Target, a phosphoribosyltransferase from Alphaproteobacteria: MVAGWMGFPYLSISTGLTYSYTIGYKLKDKTGEHWTARFIRFKDKNNKAEWGGATVFYEAVPALIKHLGVDPKRTTFVPALSSSEKTADANRAMCWIAKTCAEICGVQYRDNALSKQVHQKIHTIFSGDGRTAELDKAQYQSAKIDADHVFVFDDIITRGDTLSRIAQAVLAANPKCKVYGVAFAKAESVGYCPNPDNDQVPARWDDLWKKGEQEHDAKFKKG

Starting design, a 64-residue minibinder: GEIKYKVSKKGDTLILTAKDKKGRPFDVLFFLPMDIKKDLRKAVRFLERNGNYDAARKVRKYLQ

Backbone model:
Amino acid sequence: MVAGWMGFPYLSISTGLTYSYTIGYKLKDKTGEHWTARFIRFKDKNNKAEWGGATVFYEAVPALIKHLGVDPKRTTFVPALSSSEKTADANRAMCWIAKTCAEICGVQYRDNALSKQVHQKIHTIFSGDGRTAELDKAQYQSAKIDADHVFVFDDIITRGDTLSRIAQAVLAANPKCKVYGVAFAKAESVGYCPNPDNDQVPARWDDLWKKGEQEHDAKFKKG
Amino acid sequence: GEIKYKVSKKGDTLILTAKDKKGRPFDVLFFLPMDIKKDLRKAVRFLERNGNYDAARKVRKYLQ
């Protein structure tokens, strides 16, 4: 199995994140690019895209965990929270995907480790001061997590502000752990993106996403 | 400008390291102990299209 991940060391600078990993890029200004279109459909809660993403993560995440060599007994997966959530909704796709990934990897899953207040969607706020003020309202908090490694699962990383607040909250309650971001995509404009066609994403991830969508269609055919 | 990739290996991981157009470092990771020849050929073509011929040659070493 090929594990093709992107890593973003710059997201770790002064954020509390040890590292952040994504499958590819979400291109802000090329929404027809085929990986970007998939990630947009996933974010928009399209059921086929949720099955496609799940099928990829069920192979990619275990490969990442094996590569990192973390002790499964000392590793925990947690879902990030949407703007409208005070705690994670088990029915949201990234939540059940992360839970299944934890089962496959033999690690703990904690759906209630993180909490916050409800706030506006950060990606809809265009000023830096406005985004900071809205994230301050979130007041992210973490429970004690009996783990050395905490992996935070999110759909898409934009600037990393949300993951930074989560990492800081986790470290405040768990000062000796390491915190990692895991998502489908890093958002970028075409003009700054080094891979504006997502050619770095392995062919196997494309095959698995297609398989997951085909399995959804086979199961939910019109009678 | 053209993005320059460095190729390295850590254990069973092939790592392509570069800076993006804002100078920010990023990685592309391939975990080698699997059947990856199709994906490595894709990586070689991607590097060649970007003018990264020395990096492409280094990646090609892991084919066949």

The site centers on the target's N-terminal stretch, Met1 to Tyr10, which includes a short strand. Around it lie the target's Tyr19 and Tyr21, a helix bearing Ala63, Leu64 and His67, and a C-terminal region from Lys186 to Asp207. The binder's third strand pairs with the N-terminal strand, while its loops and first helix reach the C-terminal region. All structures and outcomes here come from computational prediction, with no assay behind them.

Each round makes one or more swaps in the incumbent, the best binder so far. Round 1 is p.Arg24Ala/p.Asp39Ser. Binder Arg24, on the third strand, rests on target Tyr10 and forms a salt bridge with Glu188, close to the like-charged Lys186. Binder Asp39, on the first helix, touches target Val2 and Pro202 and hydrogen-bonds to the backbone of Ala203. Assuming the binder acquires both swaps, the complex is predicted to be less stable. The variant cannot be placed reliably on the target. The shorter, uncharged side chains probably give up polar anchors, though their effects cannot be separated.

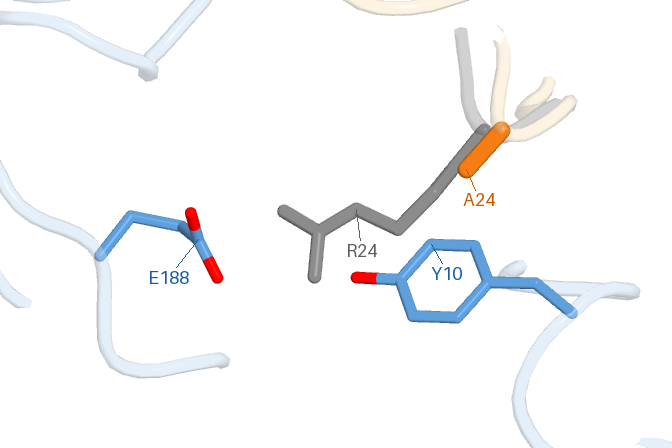
p.Arg24Ala near target Tyr10 and Glu188, overlaid on the incumbent's pose, with the old side chain gray, the new one orange and target residues blue. The close-ups each come from a single predicted structure, whose polar contacts are dashed; only those that persist from model to model count as bonds in the text.

Round 2 is p.Lys21Glu, in a binder loop where the lysine lies against target Tyr192. In this binder, the swap does not appreciably alter predicted binding, and the starting design stays. Glutamate keeps the tyrosine contact, which suggests that it depends more on the side chain's carbon stem than on its charge.

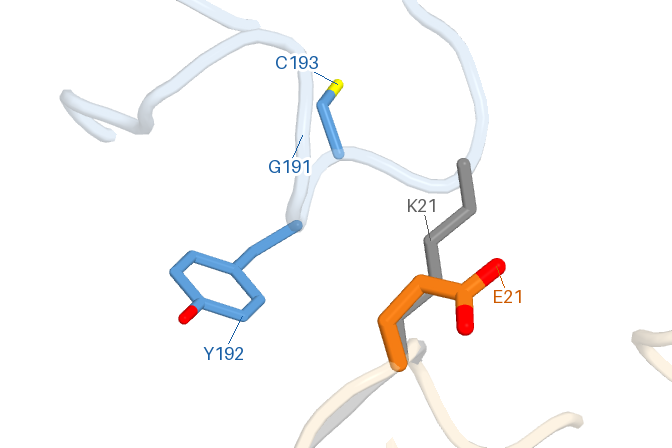
p.Lys21Glu beside target Gly191, Tyr192 and Cys193.

Round 3 is p.Lys21Gly/p.Asp27Ile/p.Lys38Tyr. Binder Lys21 touches target Tyr192, and Lys38, on the first helix, touches target Ala203. Binder Asp27, on the third strand, pairs backbones with target Gly7 and hydrogen-bonds to Tyr19. The predicted result is a setback. No dependable pose emerges. Glycine has no side chain to pack and isoleucine's cannot hydrogen-bond, so either could contribute, as could the bulky new tyrosine.

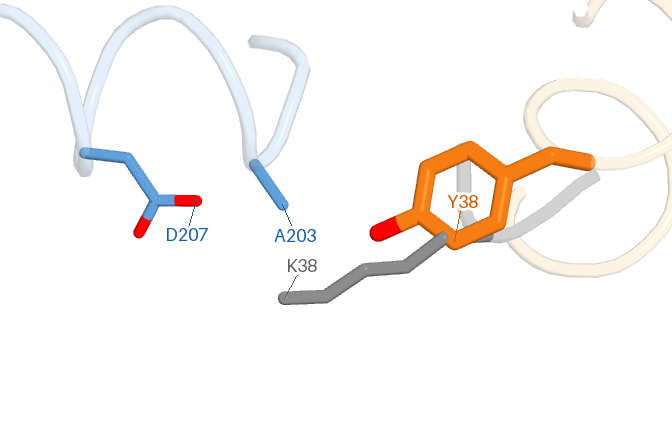
p.Lys38Tyr near target Ala203 and Asp207, overlaid on the incumbent's pose.

Round 4 is p.Lys22Asp/p.Met34Leu/p.Ile36Ser, all in binder loops. Lys22 leans on target Tyr192, Met34 covers target Met1, Val2 and Ala3, and Ile36 meets target Val2. Computationally, this variant binds unfavorably compared with the incumbent. Its position on the target is uncertain. Aspartate and serine offer less nonpolar surface than the residues they replace, a plausible cost, but no single swap can be blamed.

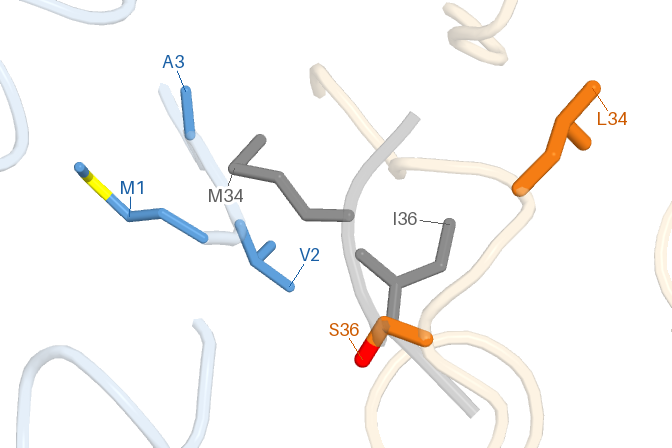
p.Met34Leu/p.Ile36Ser near target Met1, Val2 and Ala3, overlaid on the incumbent's pose.

Round 5 is p.Lys21Tyr/p.Arg24Glu/p.Pro25Phe. Binder Lys21 contacts target Tyr192, Arg24 engages target Tyr10 and Glu188, and Pro25, on the third strand, sits against target Pro9 and Tyr10. Relative to the incumbent, these swaps make a far poorer predicted binder. There is no trustworthy pose to inspect. Glutamate at 24 would face the target's Glu188 with a like charge, and the added aromatic rings may also fit badly.

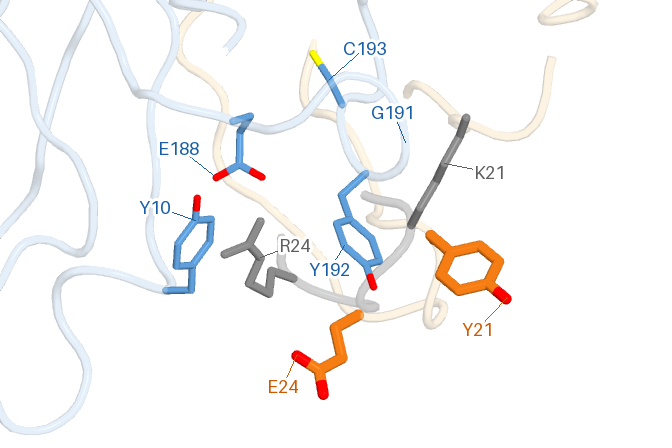
p.Lys21Tyr/p.Arg24Glu with target Tyr10, Glu188, Gly191, Tyr192 and Cys193, overlaid on the incumbent's pose.

Round 6 is p.Arg49Tyr, on the binder's first helix, where the arginine forms a salt bridge with target Asp199. When it is introduced, predicted binding is left essentially unchanged, and the swap is not kept. The tyrosine has no lasting target contact, while binder Phe30 settles against target Pro202. Either the salt bridge contributes little, as is common for exposed ion pairs, or the new packing offsets its loss.

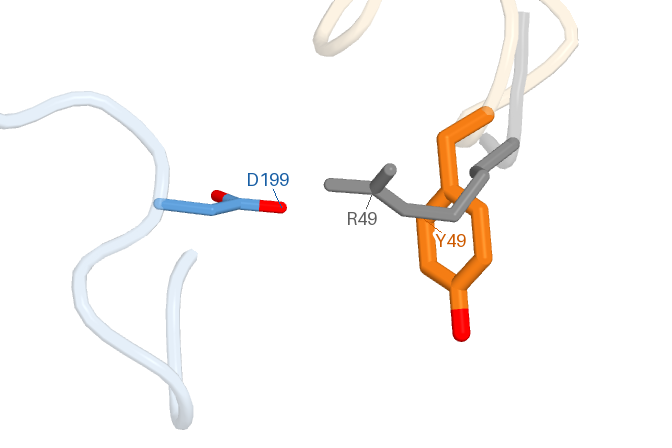
p.Arg49Tyr near target Asp199.

Round 7 is p.Val28Leu/p.Phe30Met, both on the binder's third strand. Val28 touches target Gln200, and Phe30 only grazes target Val2, Ala3, Gln200 and Pro202. With these swaps, the complex is expected to be more stable, and the variant becomes the incumbent. Leu28 keeps Gln200 and also reaches target Met6, while Met30 just brushes Ala3. The longer leucine may fill nonpolar space beside the paired strands, and flexible methionine may fit more easily than a ring, but neither is tested alone.

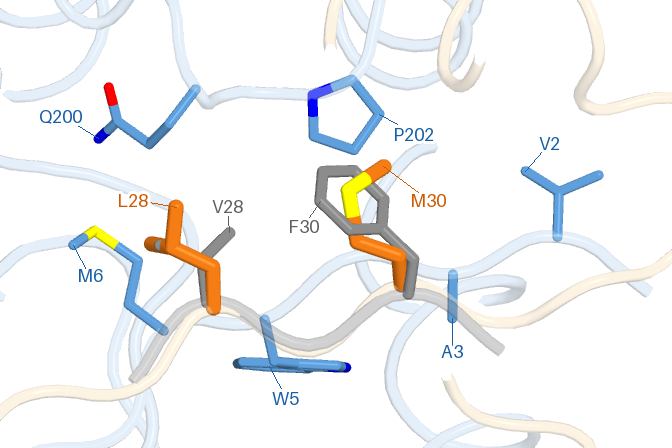
p.Val28Leu/p.Phe30Met among target Val2, Ala3, Trp5, Met6, Gln200 and Pro202.

Round 8 is p.Asp27Glu/p.Leu29Ile, on the same strand. Binder Asp27 bonds to target Gly7 and Tyr19. Binder Leu29 pairs backbones with target Trp5 and packs against Trp5, Tyr21 and His67. In this binder, the pair makes little difference to modelled binding and is not adopted. Glu27 preserves the aspartate's hydrogen bonds, and Ile29 keeps the leucine's contacts while adding a backbone bond to target Gly4. Both swaps conserve side-chain chemistry, which probably explains the tolerance.

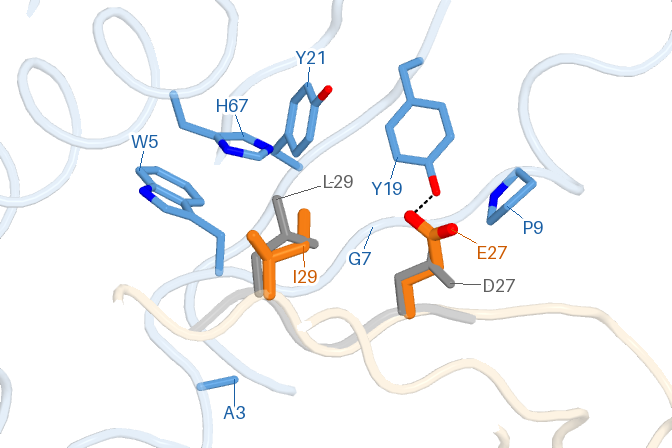
p.Asp27Glu/p.Leu29Ile with target Ala3, Trp5, Gly7, Pro9, Tyr19, Tyr21 and His67.

Round 9 is p.Thr13Val/p.Leu29Ile/p.Asp35Met. Binder Thr13, on the second strand, touches and hydrogen-bonds to target His67. Leu29 sits against target Trp5, Tyr21 and His67, and Asp35, in a binder loop, scarcely reaches target Arg204. The predicted result is a large improvement, and all three swaps enter the incumbent.

Val13 packs against His67 without the hydrogen bond, Ile29 leaves His67 but again bonds to the target's Gly4 backbone, and Met35 finds target Val2. Elsewhere, binder Asp27 gains packing with target Gly7 and Met34 with target Ala63, while binder Tyr5 loses its bond to target Asn195 and Phe26 leaves target Met6. Replacing a little-used charge with a nonpolar contact is a plausible source of the gain. Ile29 brought no evident benefit alongside Glu27, but the credit here cannot be divided.

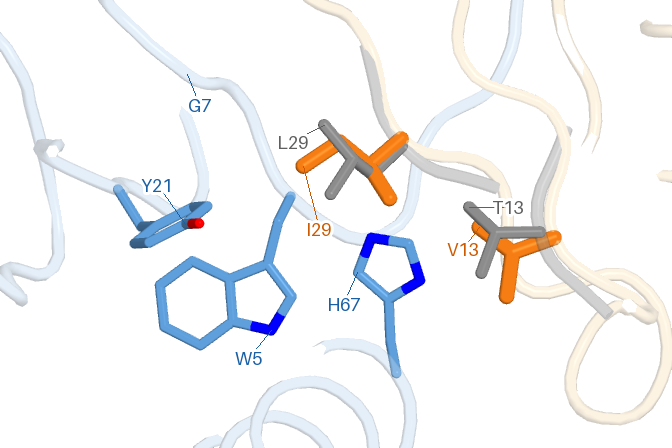
p.Thr13Val/p.Leu29Ile with target Trp5, Gly7, Tyr21 and His67.

Round 10 is p.Lys22Glu, at a binder loop position that rests on target Tyr192. Computationally, the variant binds less favorably than the incumbent. Glutamate still touches the tyrosine, but binder Asp39 loses its packing with target Pro202 and Ala203, and Asp27 its packing with target Gly7. New contacts, including binder Lys42 with target Met1 and Phe46 with target Asp199, apparently do not compensate. Acid may be unwelcome here, as round 4 would also allow, though the local contact does not show why.

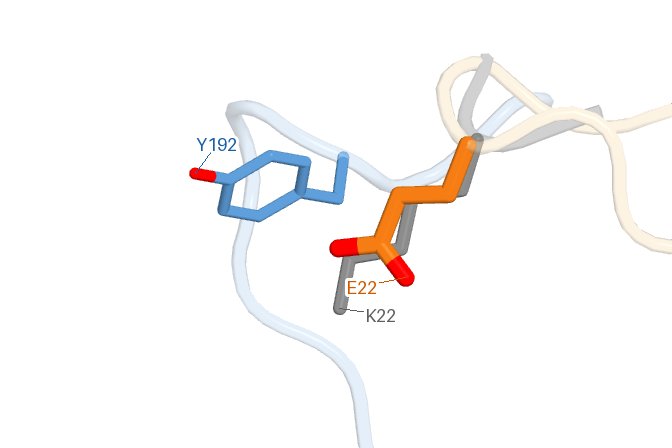
p.Lys22Glu beside target Tyr192.

Round 11 is p.Ile36Val/p.Asp39Gln. Binder Ile36 now touches target Ala203. Binder Asp39 fits against target Val2, Pro202 and Ala203 and hydrogen-bonds to the backbone of Ala203 and Arg204. Relative to the incumbent, the pair yields a much poorer predicted binder. Val36 has no persistent target contact, and Gln39 touches only target Met1. A short carboxylate is well suited to accepting bonds from backbone NH groups, and the longer, neutral glutamine probably cannot reproduce that fit. The smaller valine may share the blame.

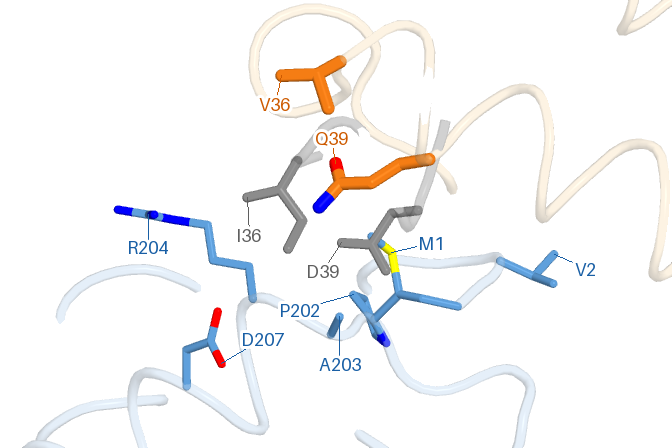
p.Ile36Val/p.Asp39Gln with target Met1, Val2, Pro202, Ala203, Arg204 and Asp207.

Round 12 is p.Lys58Glu, on the binder's second helix, where the lysine has no regular contact with the target. When it is introduced, predicted binding improves, and this variant takes over as incumbent. Glutamate also stays clear of the target, and binder Leu28 loses its contact with target Gln200. The contacts do not explain the gain. An indirect effect on this lysine- and arginine-rich binder's charge balance is one possibility.

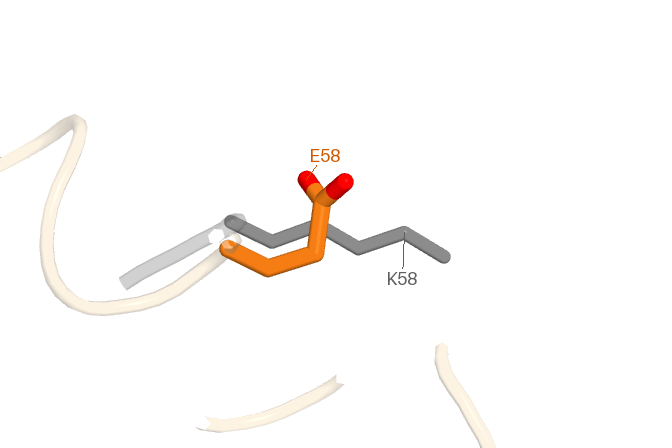
p.Lys58Glu, with no target residue close enough to draw.

Round 13 is p.Leu28Glu/p.Phe31Tyr, on the binder's third strand. Leu28 now lies against target Met1, Ala3 and Met6, and Phe31 nestles among target Trp5, Ala63, Leu64 and His67. Assuming both swaps are made, the complex is predicted to be far less stable. The variant has no convincing pose. Each swap puts a polar group into largely nonpolar surroundings, so the cost of burying a carboxylate, a hydroxyl or both is the likely cause.

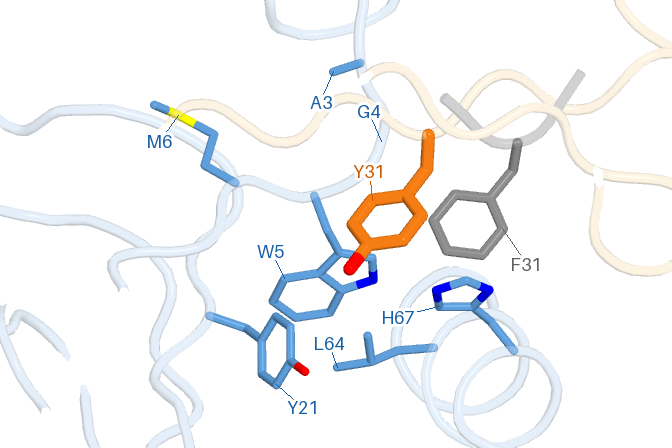
p.Phe31Tyr among target Ala3, Gly4, Trp5, Met6, Tyr21, Leu64 and His67, overlaid on the incumbent's pose.

Round 14 is p.Asp20Met, on the binder's second strand, where the aspartate touches target Pro194. In this binder, the swap sharply reduces predicted binding. Methionine makes no sustained target contact, although binder Phe26 picks up target Phe8 and Leu28 regains target Gln200. The lost proline contact seems small for such an effect. Aspartate often stabilizes turns, so it may also shape the following loop that meets target Tyr192.

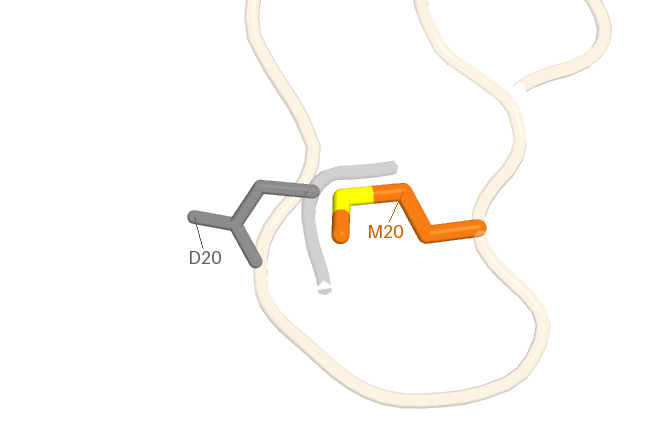
p.Asp20Met, with the incumbent overlaid on the variant's pose and no target residue close enough to draw.

Round 15 is p.Phe46Met, on the binder's first helix, where the ring now touches target Met1. The prediction is a neutral change, so the incumbent stands. Methionine keeps that contact, binder Leu47 joins it, and Asp27 loses its packing with target Gly7. Nonpolar surface seems to suffice here, with no need for a ring.

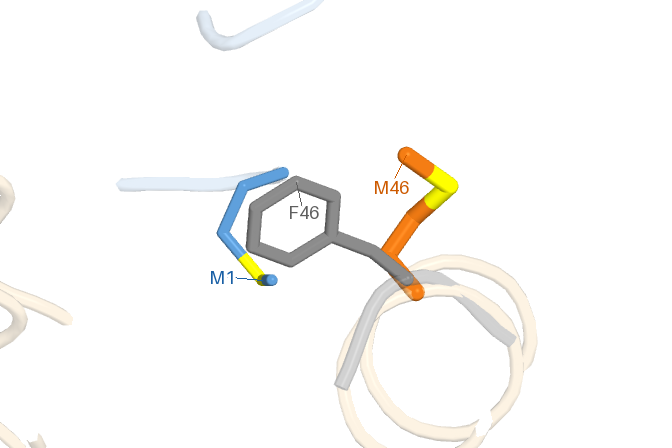
p.Phe46Met beside target Met1.

Round 16 is p.Arg24Asn, at the binder position that rests on target Tyr10 and pairs with Glu188. Computationally, the variant binds far less favorably than the incumbent. Asparagine holds no target contact and the pose shifts, separating binder Asp20 from target Pro194 and Met30 from target Ala3, and undoing Asp27's packing with target Gly7. This lone swap suggests that arginine's reach and positive charge help position the binder, in keeping with rounds 1 and 5.

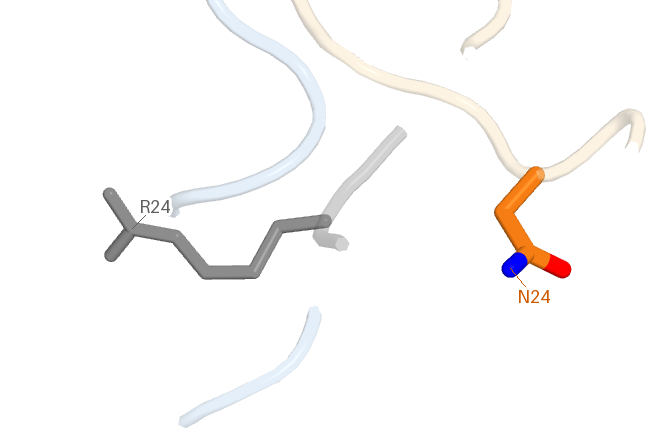
p.Arg24Asn, with the incumbent overlaid on the variant's pose and no target residue close enough to draw.

The best design overall is the one from round 12, carrying p.Thr13Val/p.Val28Leu/p.Leu29Ile/p.Phe30Met/p.Asp35Met/p.Lys58Glu. Its interface is confidently modelled, and it is predicted to bind far better than the starting design.

Final sequence: GEIKYKVSKKGDVLILTAKDKKGRPFDLIMFLPMMIKKDLRKAVRFLERNGNYDAAREVRKYLQ

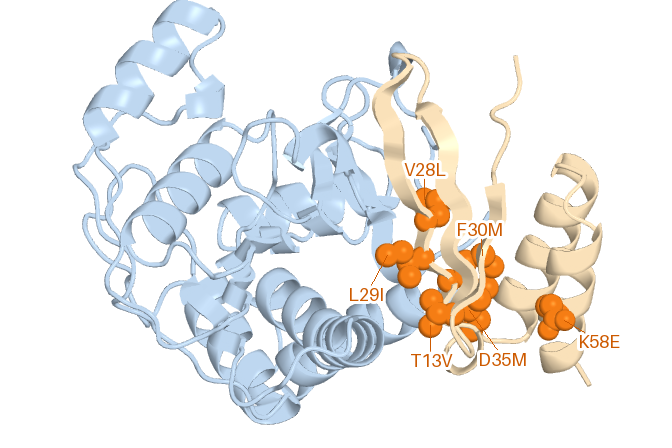
The final complex, with the target pale blue, the binder pale orange and the side chains that differ from the start as orange spheres.

For this target, the predictions favor a binder strand that pairs with target Gly4, Trp5 and Gly7 and is lined with nonpolar side chains: leucine at 28, isoleucine or leucine at 29, and phenylalanine at 31. Aspartate or glutamate at 27 supplies the bond to target Tyr19. Valine at 13 and methionine at 30 and 35 belong to the favored set, though each arrives with other swaps.

Flanking that core, the predictions favor arginine at binder position 24 for target Tyr10 and Glu188, aspartate at 20 by target Pro194, and aspartate at 39 with isoleucine at 36 for the target's Ala203 region. Glutamate at 58 helps for reasons that remain unclear, and positions 21, 46 and 49 each tolerate a swap. The changes to avoid are shortening Arg24 or reversing its charge, placing acid at 22 or methionine at 20, and, on evidence from combined swaps only, replacing Asp39 or adding polar groups at 28 and 31.